# Fitting a nanobody to the strands and helix of a DUF695 protein

A surface that mixes oily side chains with charged ones poses a chemical problem: covering the oily groups releases water favorably, but burying a charge without a partner is costly. The DUF695 domain-containing protein from Xanthomonadaceae offers such a mixture, spread over a set of strands and a neighboring helix.

Target sequence: MDTDRQDWTLYDTDDAEDGPRVWQIREAFPDGLKPAAFPVAVIVEWQYADEGLPDPDTLAALHAFEADLAPLDAPEGDALLTHVIRGGGISELCWYVRDQEAFMQGFNQVLAGKPRYPLAIEFLEDPEWDYRRSIVENFAH

Starting nanobody (VHH): EVQLVESGGGLVQAGESLRLSCAASGSISSFLIVGWYRQPPGKQREGVAAIFRFGGTTYAESVKGRFAISKANAKNTVYLQMNSLRPEDTAVYYCKVAKFLRSYWGQGTQVTVSS

Here is the predicted structure of the unmutated complex.
Amino acid sequence: MDTDRQDWTLYDTDDAEDGPRVWQIREAFPDGLKPAAFPVAVIVEWQYADEGLPDPDTLAALHAFEADLAPLDAPEGDALLTHVIRGGGISELCWYVRDQEAFMQGFNQVLAGKPRYPLAIEFLEDPEWDYRRSIVENFAH
Amino acid sequence: EVQLVESGGGLVQAGESLRLSCAASGSISSFLIVGWYRQPPGKQREGVAAIFRFGGTTYAESVKGRFAISKANAKNTVYLQMNSLRPEDTAVYYCKVAKFLRSYWGQGTQVTVSS
Repeated sequence: MDTDRQDWTLYDTDDAEDGPRVWQIREAFPDGLKPAAFPVAVIVEWQYADEGLPDPDTLAALHAFEADLAPLDAPEGDALLTHVIRGGGISELCWYVRDQEAFMQGFNQVLAGKPRYPLAIEFLEDPEWDYRRSIVENFAH
Repeated sequence: EVQLVESGGGLVQAGESLRLSCAASGSISSFLIVGWYRQPPGKQREGVAAIFRFGGTTYAESVKGRFAISKANAKNTVYLQMNSLRPEDTAVYYCKVAKFLRSYWGQGTQVTVSS
């Protein structure tokens, strides 16, 4: 993912309870976008360690994985990547999608022929985007 | 399989405070959402408060400013601090966790607020 684009913000945090985290948060969306049209959060997790940030080799592997998934971010279409968060030994990617089944078909297609990644995938009915709001509010001024 | 045990309920007078606890049999840091629901007498179960994996919270309008949800990942425990209690807060309070499109519920703890 190219987090240097104007529509993304990068945060670094490090507190005593949670340890270091790197937050990549999408801040801009297509004009007139309604969260209710993308009612499902698809949350993909890769546990790379028991805690902390990834070492350089692990980070390179995570970036390669994210590059494989780049076609799934279709802000003019059916799915929007909203964050990539790393910390606590876990990398989390989140899309909001119009249709869960269609998204997962595309997800499996873009990974066909790729290495088997150690993923856990969760789905959340979230038509008001409460999960994204809870993340953005950590950084509200 | 996840087991949840609520505690801390009881009988109190209006204006008093209670703190509910929910102890989980496994790591709560792995759950996307952990929350509290309540069932008032003769009514359907309703959401009260939730805390997301990264610490953000949401509240029902009727409890905003009076209730606070928190969690202690090291203790696998979720709390609900209930201040300025009112008779309409009388209910059985349930802890709920959600992961992989499944929900797990505790057995509930009774909170009774007398006027």

Residues are numbered sequentially along each chain, without an antibody numbering scheme. Every structure and binding outcome here is computed, and none is measured. Each candidate is compared with the reference, the best design so far. The first reference is the starting nanobody, which cannot be placed on the target with confidence.

## The CDR3 and CDR2 loops

The first candidate carries L101→P in CDR3, and predicted affinity stays about the same. Proline restricts the backbone of a loop, but neither version docks reliably, so there are no contacts to interpret. The reference keeps its leucine.

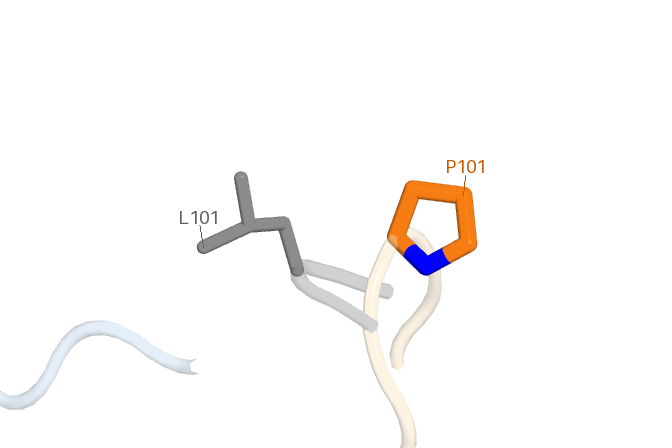
L101→P, with the old binder laid onto the new pose and no target residue near enough to draw; close-ups show old side chains in gray, new ones in orange and target residues in blue. Each close-up shows one of several predicted models, with close polar atoms joined by dashes; a bond that most other predictions lack is treated as absent in the text.

With F52→V in CDR2, computed binding goes down. A small branched side chain replaces an aromatic ring, yet the placement remains uncertain and the contacts cannot explain the loss. The mutation is dropped.

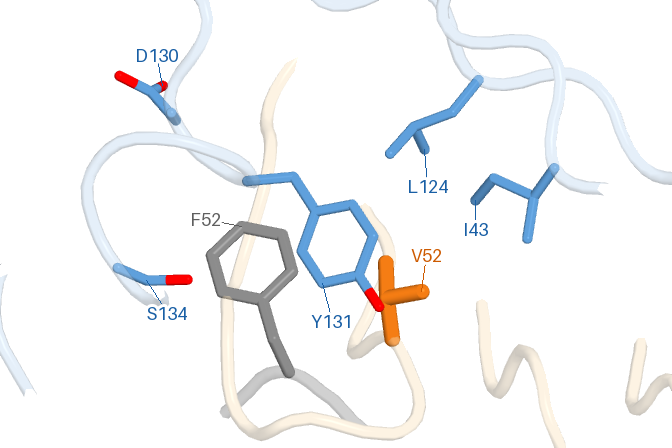
F52→V with target residues I43, L124, D130, Y131 and S134.

G56→H, further along CDR2, makes the modelled interaction weaker. Histidine adds bulk and limits backbone shapes open to glycine, though without a dependable pose either cause is a guess. Glycine stays.

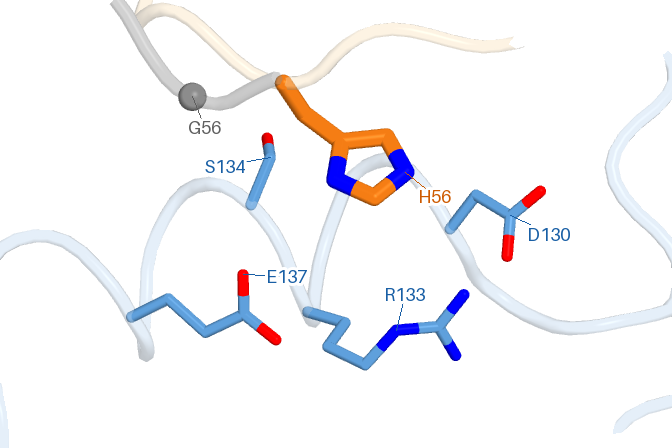
G56→H with target residues D130, R133, S134 and E137.

Next comes F54→W, also in CDR2, and predicted affinity rises. The nanobody now has a credible position on the target. Its tryptophan lies against target R21, W23, I85, E92 and I135 and hydrogen-bonds to E92 and Y131, while its backbone bonds to R21. Unlike phenylalanine, tryptophan offers a hydrogen-bond donor along with a flat face, which plausibly suits this partly oily, partly polar patch. This candidate becomes the reference.

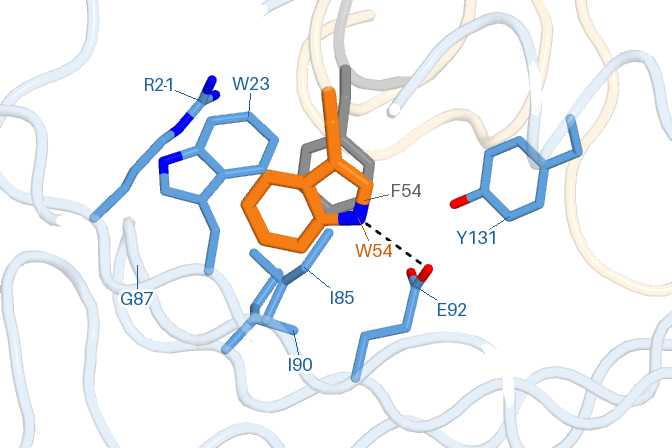
F54→W with target residues R21, W23, I85, E92 and Y131.

F52→N + W54→Y increases predicted affinity by a large margin. Binder F52 rested against D130, Y131 and S134 of the target helix. Asparagine stays against Y131 and S134 and adds hydrogen bonds to the side chain and backbone of S134. Tyrosine at 54 still meets target R21, W23, I85 and E92 and keeps the bond to E92, but gives up the other hydrogen bonds and the I135 contact.

The pose also shifts, bringing binder I33 against target L124, D130 and Y131 and drawing binder F100 away from target A120 and E122. The new bonds to the helix are an appealing explanation, but the two mutations cannot be credited separately. Both are carried forward.

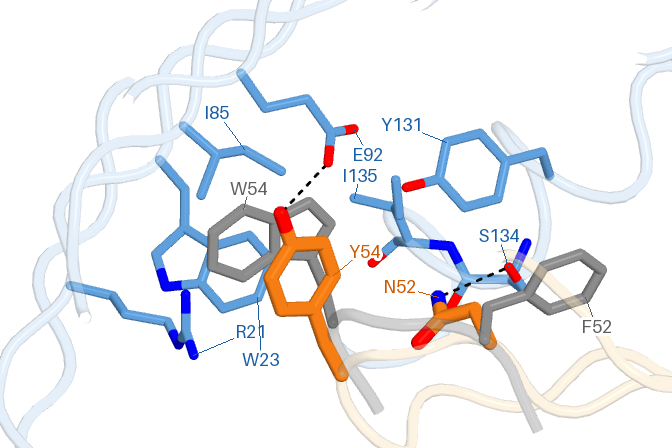
F52→N + W54→Y with target residues R21, W23, I85, E92, Y131 and S134.

## Along the target helix

Under I33→L + T58→D, in CDR1 and CDR2 respectively, the modelled interface deteriorates sharply. The pose moves, and leucine keeps target D130 and Y131 but loses L124. Binder T58 had hydrogen-bonded to target R133 and E137. Aspartate forms a salt bridge with R133, but also sits near the like charges of D130 and E137. Repulsion may outweigh the bridge, although the change at 33 could matter as much. Neither is kept.

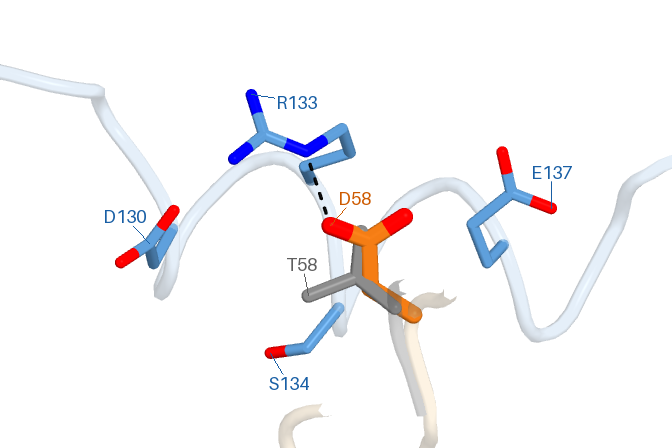
T58→D with target residues D130, R133, S134 and E137.

I33→Y + T58→Y sends computed binding far down. The docking becomes unreliable, so nothing can be said to replace the contacts of isoleucine with target L124 or threonine with R133 and E137. Either ring might crowd the interface, and the pair is discarded.

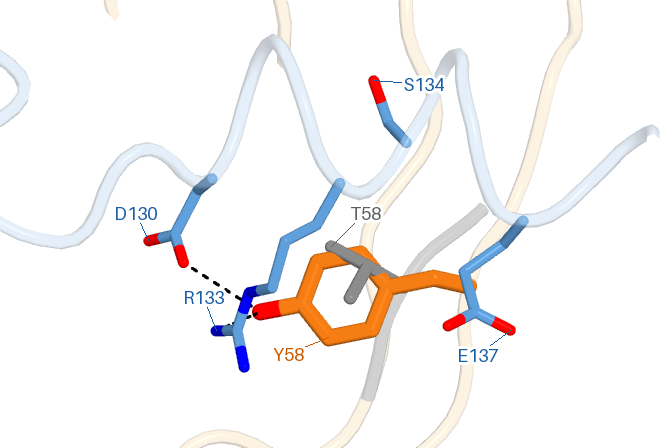
T58→Y with target residues D130, R133, S134 and E137.

For I33→R alone, predicted affinity falls steeply. Isoleucine lay against target L124, D130 and Y131, whereas the arginine variant has no settled placement. Nearby D130 might seem to invite a positive charge, but the result suggests that a compact hydrophobic shape matters more here. Isoleucine is retained.

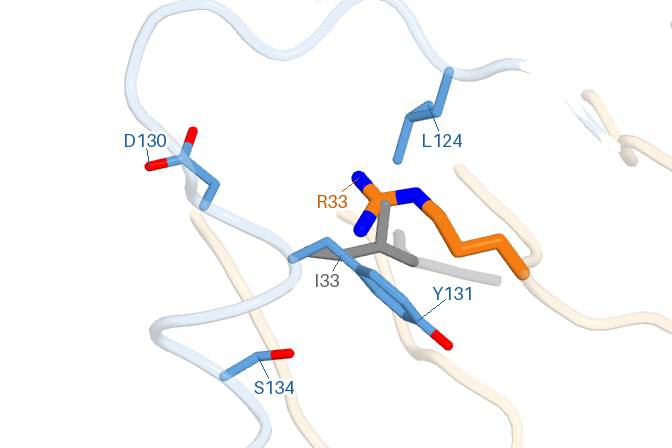
I33→R with target residues L124, D130, Y131 and S134.

## Acidic residues on the strands

K96→Y, at the base of CDR3, leaves the modelled interaction much weaker. The lysine only grazed target E125, so its contacts hardly explain why the pose becomes doubtful. Attraction to the acidic surface or support for the loop may be involved. The reference is unchanged.

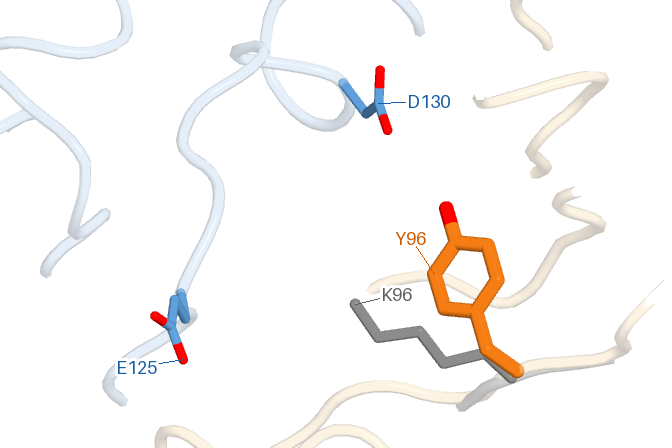
K96→Y with target residues E125 and D130.

Making R53→N in CDR2 brings a large decrease in predicted affinity. Arginine formed salt bridges with target E45 and E92, and the variant can no longer be positioned with confidence. Asparagine is shorter and neutral, so it probably lacks both the reach and the charge for these acids. Arginine stays.

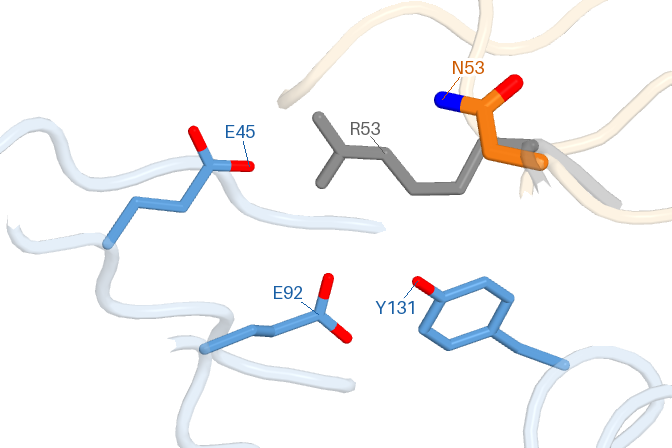
R53→N laid onto the earlier design's pose, with target residues E45, E92 and Y131.

## Where the helix meets the strands

With L32→I + T58→I, the modelled interface improves. In CDR1, isoleucine at 32 touches the same target residues as leucine did: I43, E122 and Y131. Isoleucine at 58 gives up threonine's hydrogen bonds and lies along target D130, R133, S134 and E137. Charged side chains have carbon-rich stems, which may give a compact nonpolar group a resting place.

Elsewhere, binder L101 gains contact with target V40 and E125, while binder I33 loses Y131. Neither mutation is tested alone, so the gain belongs to the pair, which enters the reference.

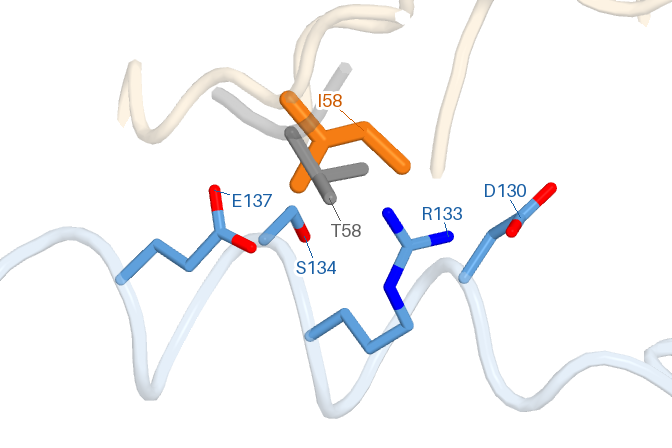
T58→I with target residues D130, R133, S134 and E137.

After G56→R, computed binding drops a long way. Glycine only brushed target S134, and the arginine variant yields no trustworthy complex. Together with the earlier histidine result, this suggests that the loop needs glycine's small size or backbone freedom. The candidate is set aside.

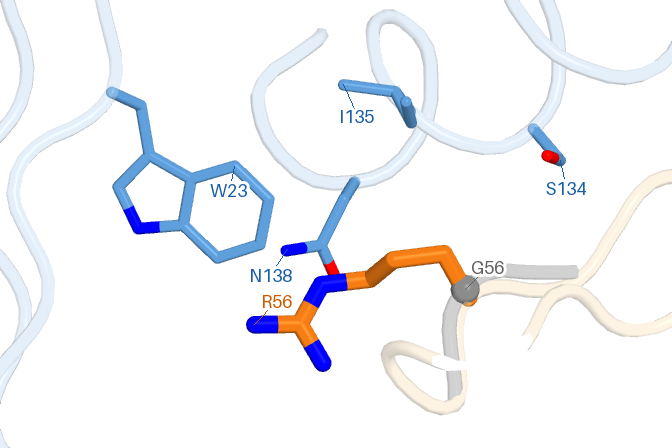
G56→R laid onto the earlier design's pose, with target residues W23, S134, I135 and N138.

N52→L makes the modelled interaction far weaker, and the placement becomes uncertain. Leucine is similar in size to asparagine but cannot reproduce its side-chain hydrogen bonding to target S134. This supports a need for a polar group here, consistent with the earlier preference for designs with asparagine over those with phenylalanine or valine. Asparagine remains.

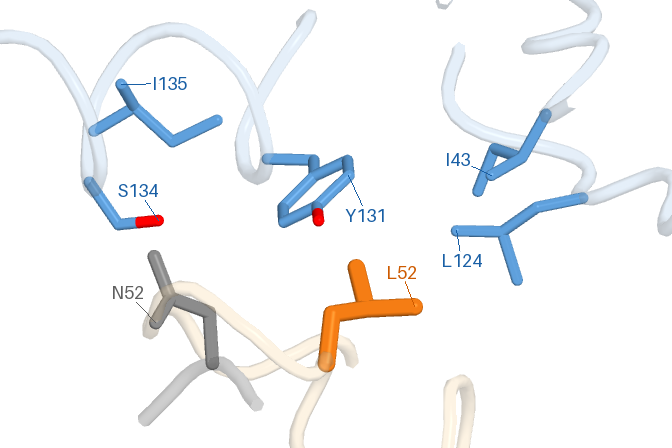
N52→L with target residues I43, L124, Y131, S134 and I135.

## Across the strands and their edge

Predicted affinity falls heavily for I33→R + R53→F, which has no convincing docking. The mutations replace the isoleucine beside target L124 and D130 and the arginine paired with E45 and E92. Arginine at 33 already fared poorly alone, so the effect of phenylalanine cannot be separated out. Both are rejected.

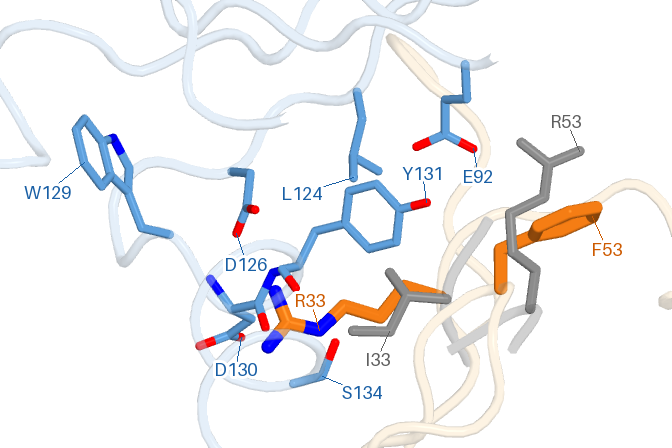
I33→R + R53→F laid onto the earlier design's pose, with target residues E92, L124, D130, Y131 and S134.

R53→Q + F100→V also takes computed binding sharply down, leaving the pose in doubt. Glutamine cannot form salt bridges with target E45 and E92, while binder F100, in CDR3, had only slight contact with target I121 and F123. The lost charge is the likelier cause, given the asparagine result at 53, but valine may contribute. Neither mutation is retained.

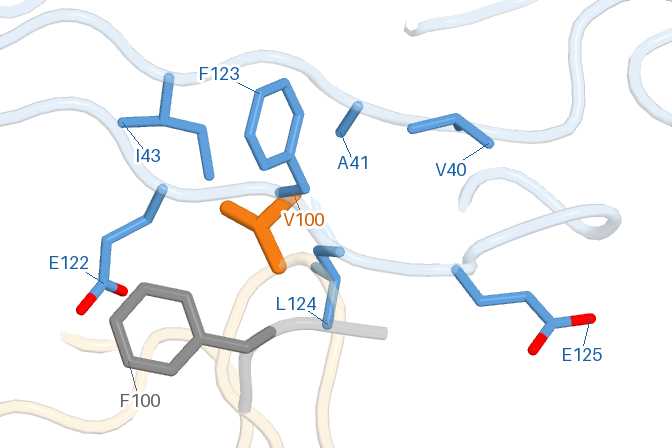
F100→V laid onto the earlier design's pose, with target residues V40, I43, E122, F123 and L124.

With F100→L on its own, predicted affinity increases. Phenylalanine skimmed target I121 and F123, and leucine just as lightly skims E122 and F123. These contacts do not explain the gain, though a smaller side chain might let CDR3 settle more comfortably. The mutation is kept.

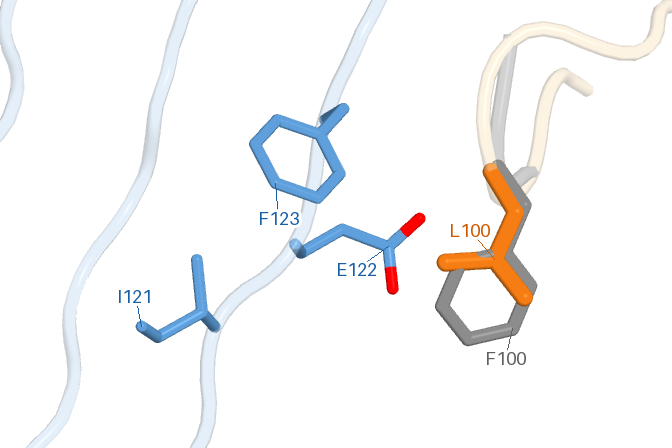
F100→L with target residues I121, E122 and F123.

## The complex and its chemistry

That candidate is the best overall, carrying L32→I + F52→N + F54→Y + T58→I + F100→L relative to the start. Its predicted affinity is far higher than the starting nanobody's, and its interface is modelled with confidence.

Final nanobody: EVQLVESGGGLVQAGESLRLSCAASGSISSFIIVGWYRQPPGKQREGVAAINRYGGTIYAESVKGRFAISKANAKNTVYLQMNSLRPEDTAVYYCKVAKLLRSYWGQGTQVTVSS

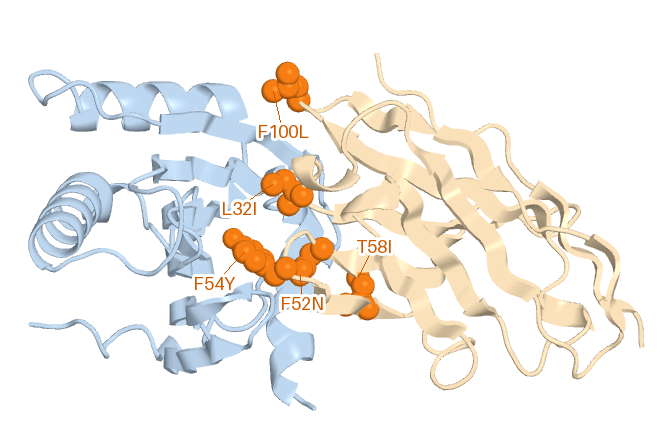
The whole final complex, with the target in pale blue, the binder in pale orange and side chains that differ from the start as orange spheres.

The predictions favor a CDR2 that supplies specific polar partners. Binder position 53 prefers a long, positive side chain for target E45 and E92. Position 54 suits an aromatic ring that lies against target R21, W23 and I85 while hydrogen-bonding to E92. Position 52 prefers a small amide that bonds to target S134.

Around this core, the models favor aliphatic side chains. Binder I32 meets target I43 and Y131, I33 meets L124 and D130, and I58 lies along the helix from D130 to E137, although the evidence for I32 and I58 is joint. In CDR3, L101 covers target V40, Q100 and F123 through E125, with leucine preferred to phenylalanine at binder position 100.

The predictions argue against removing the binder's charge at 53, making 52 hydrophobic, putting bulky residues in place of G56, replacing K96 with tyrosine or introducing arginine at 33. More tentatively, since they appear only in paired mutations, they disfavor leucine or tyrosine at 33 and aspartate or tyrosine at 58.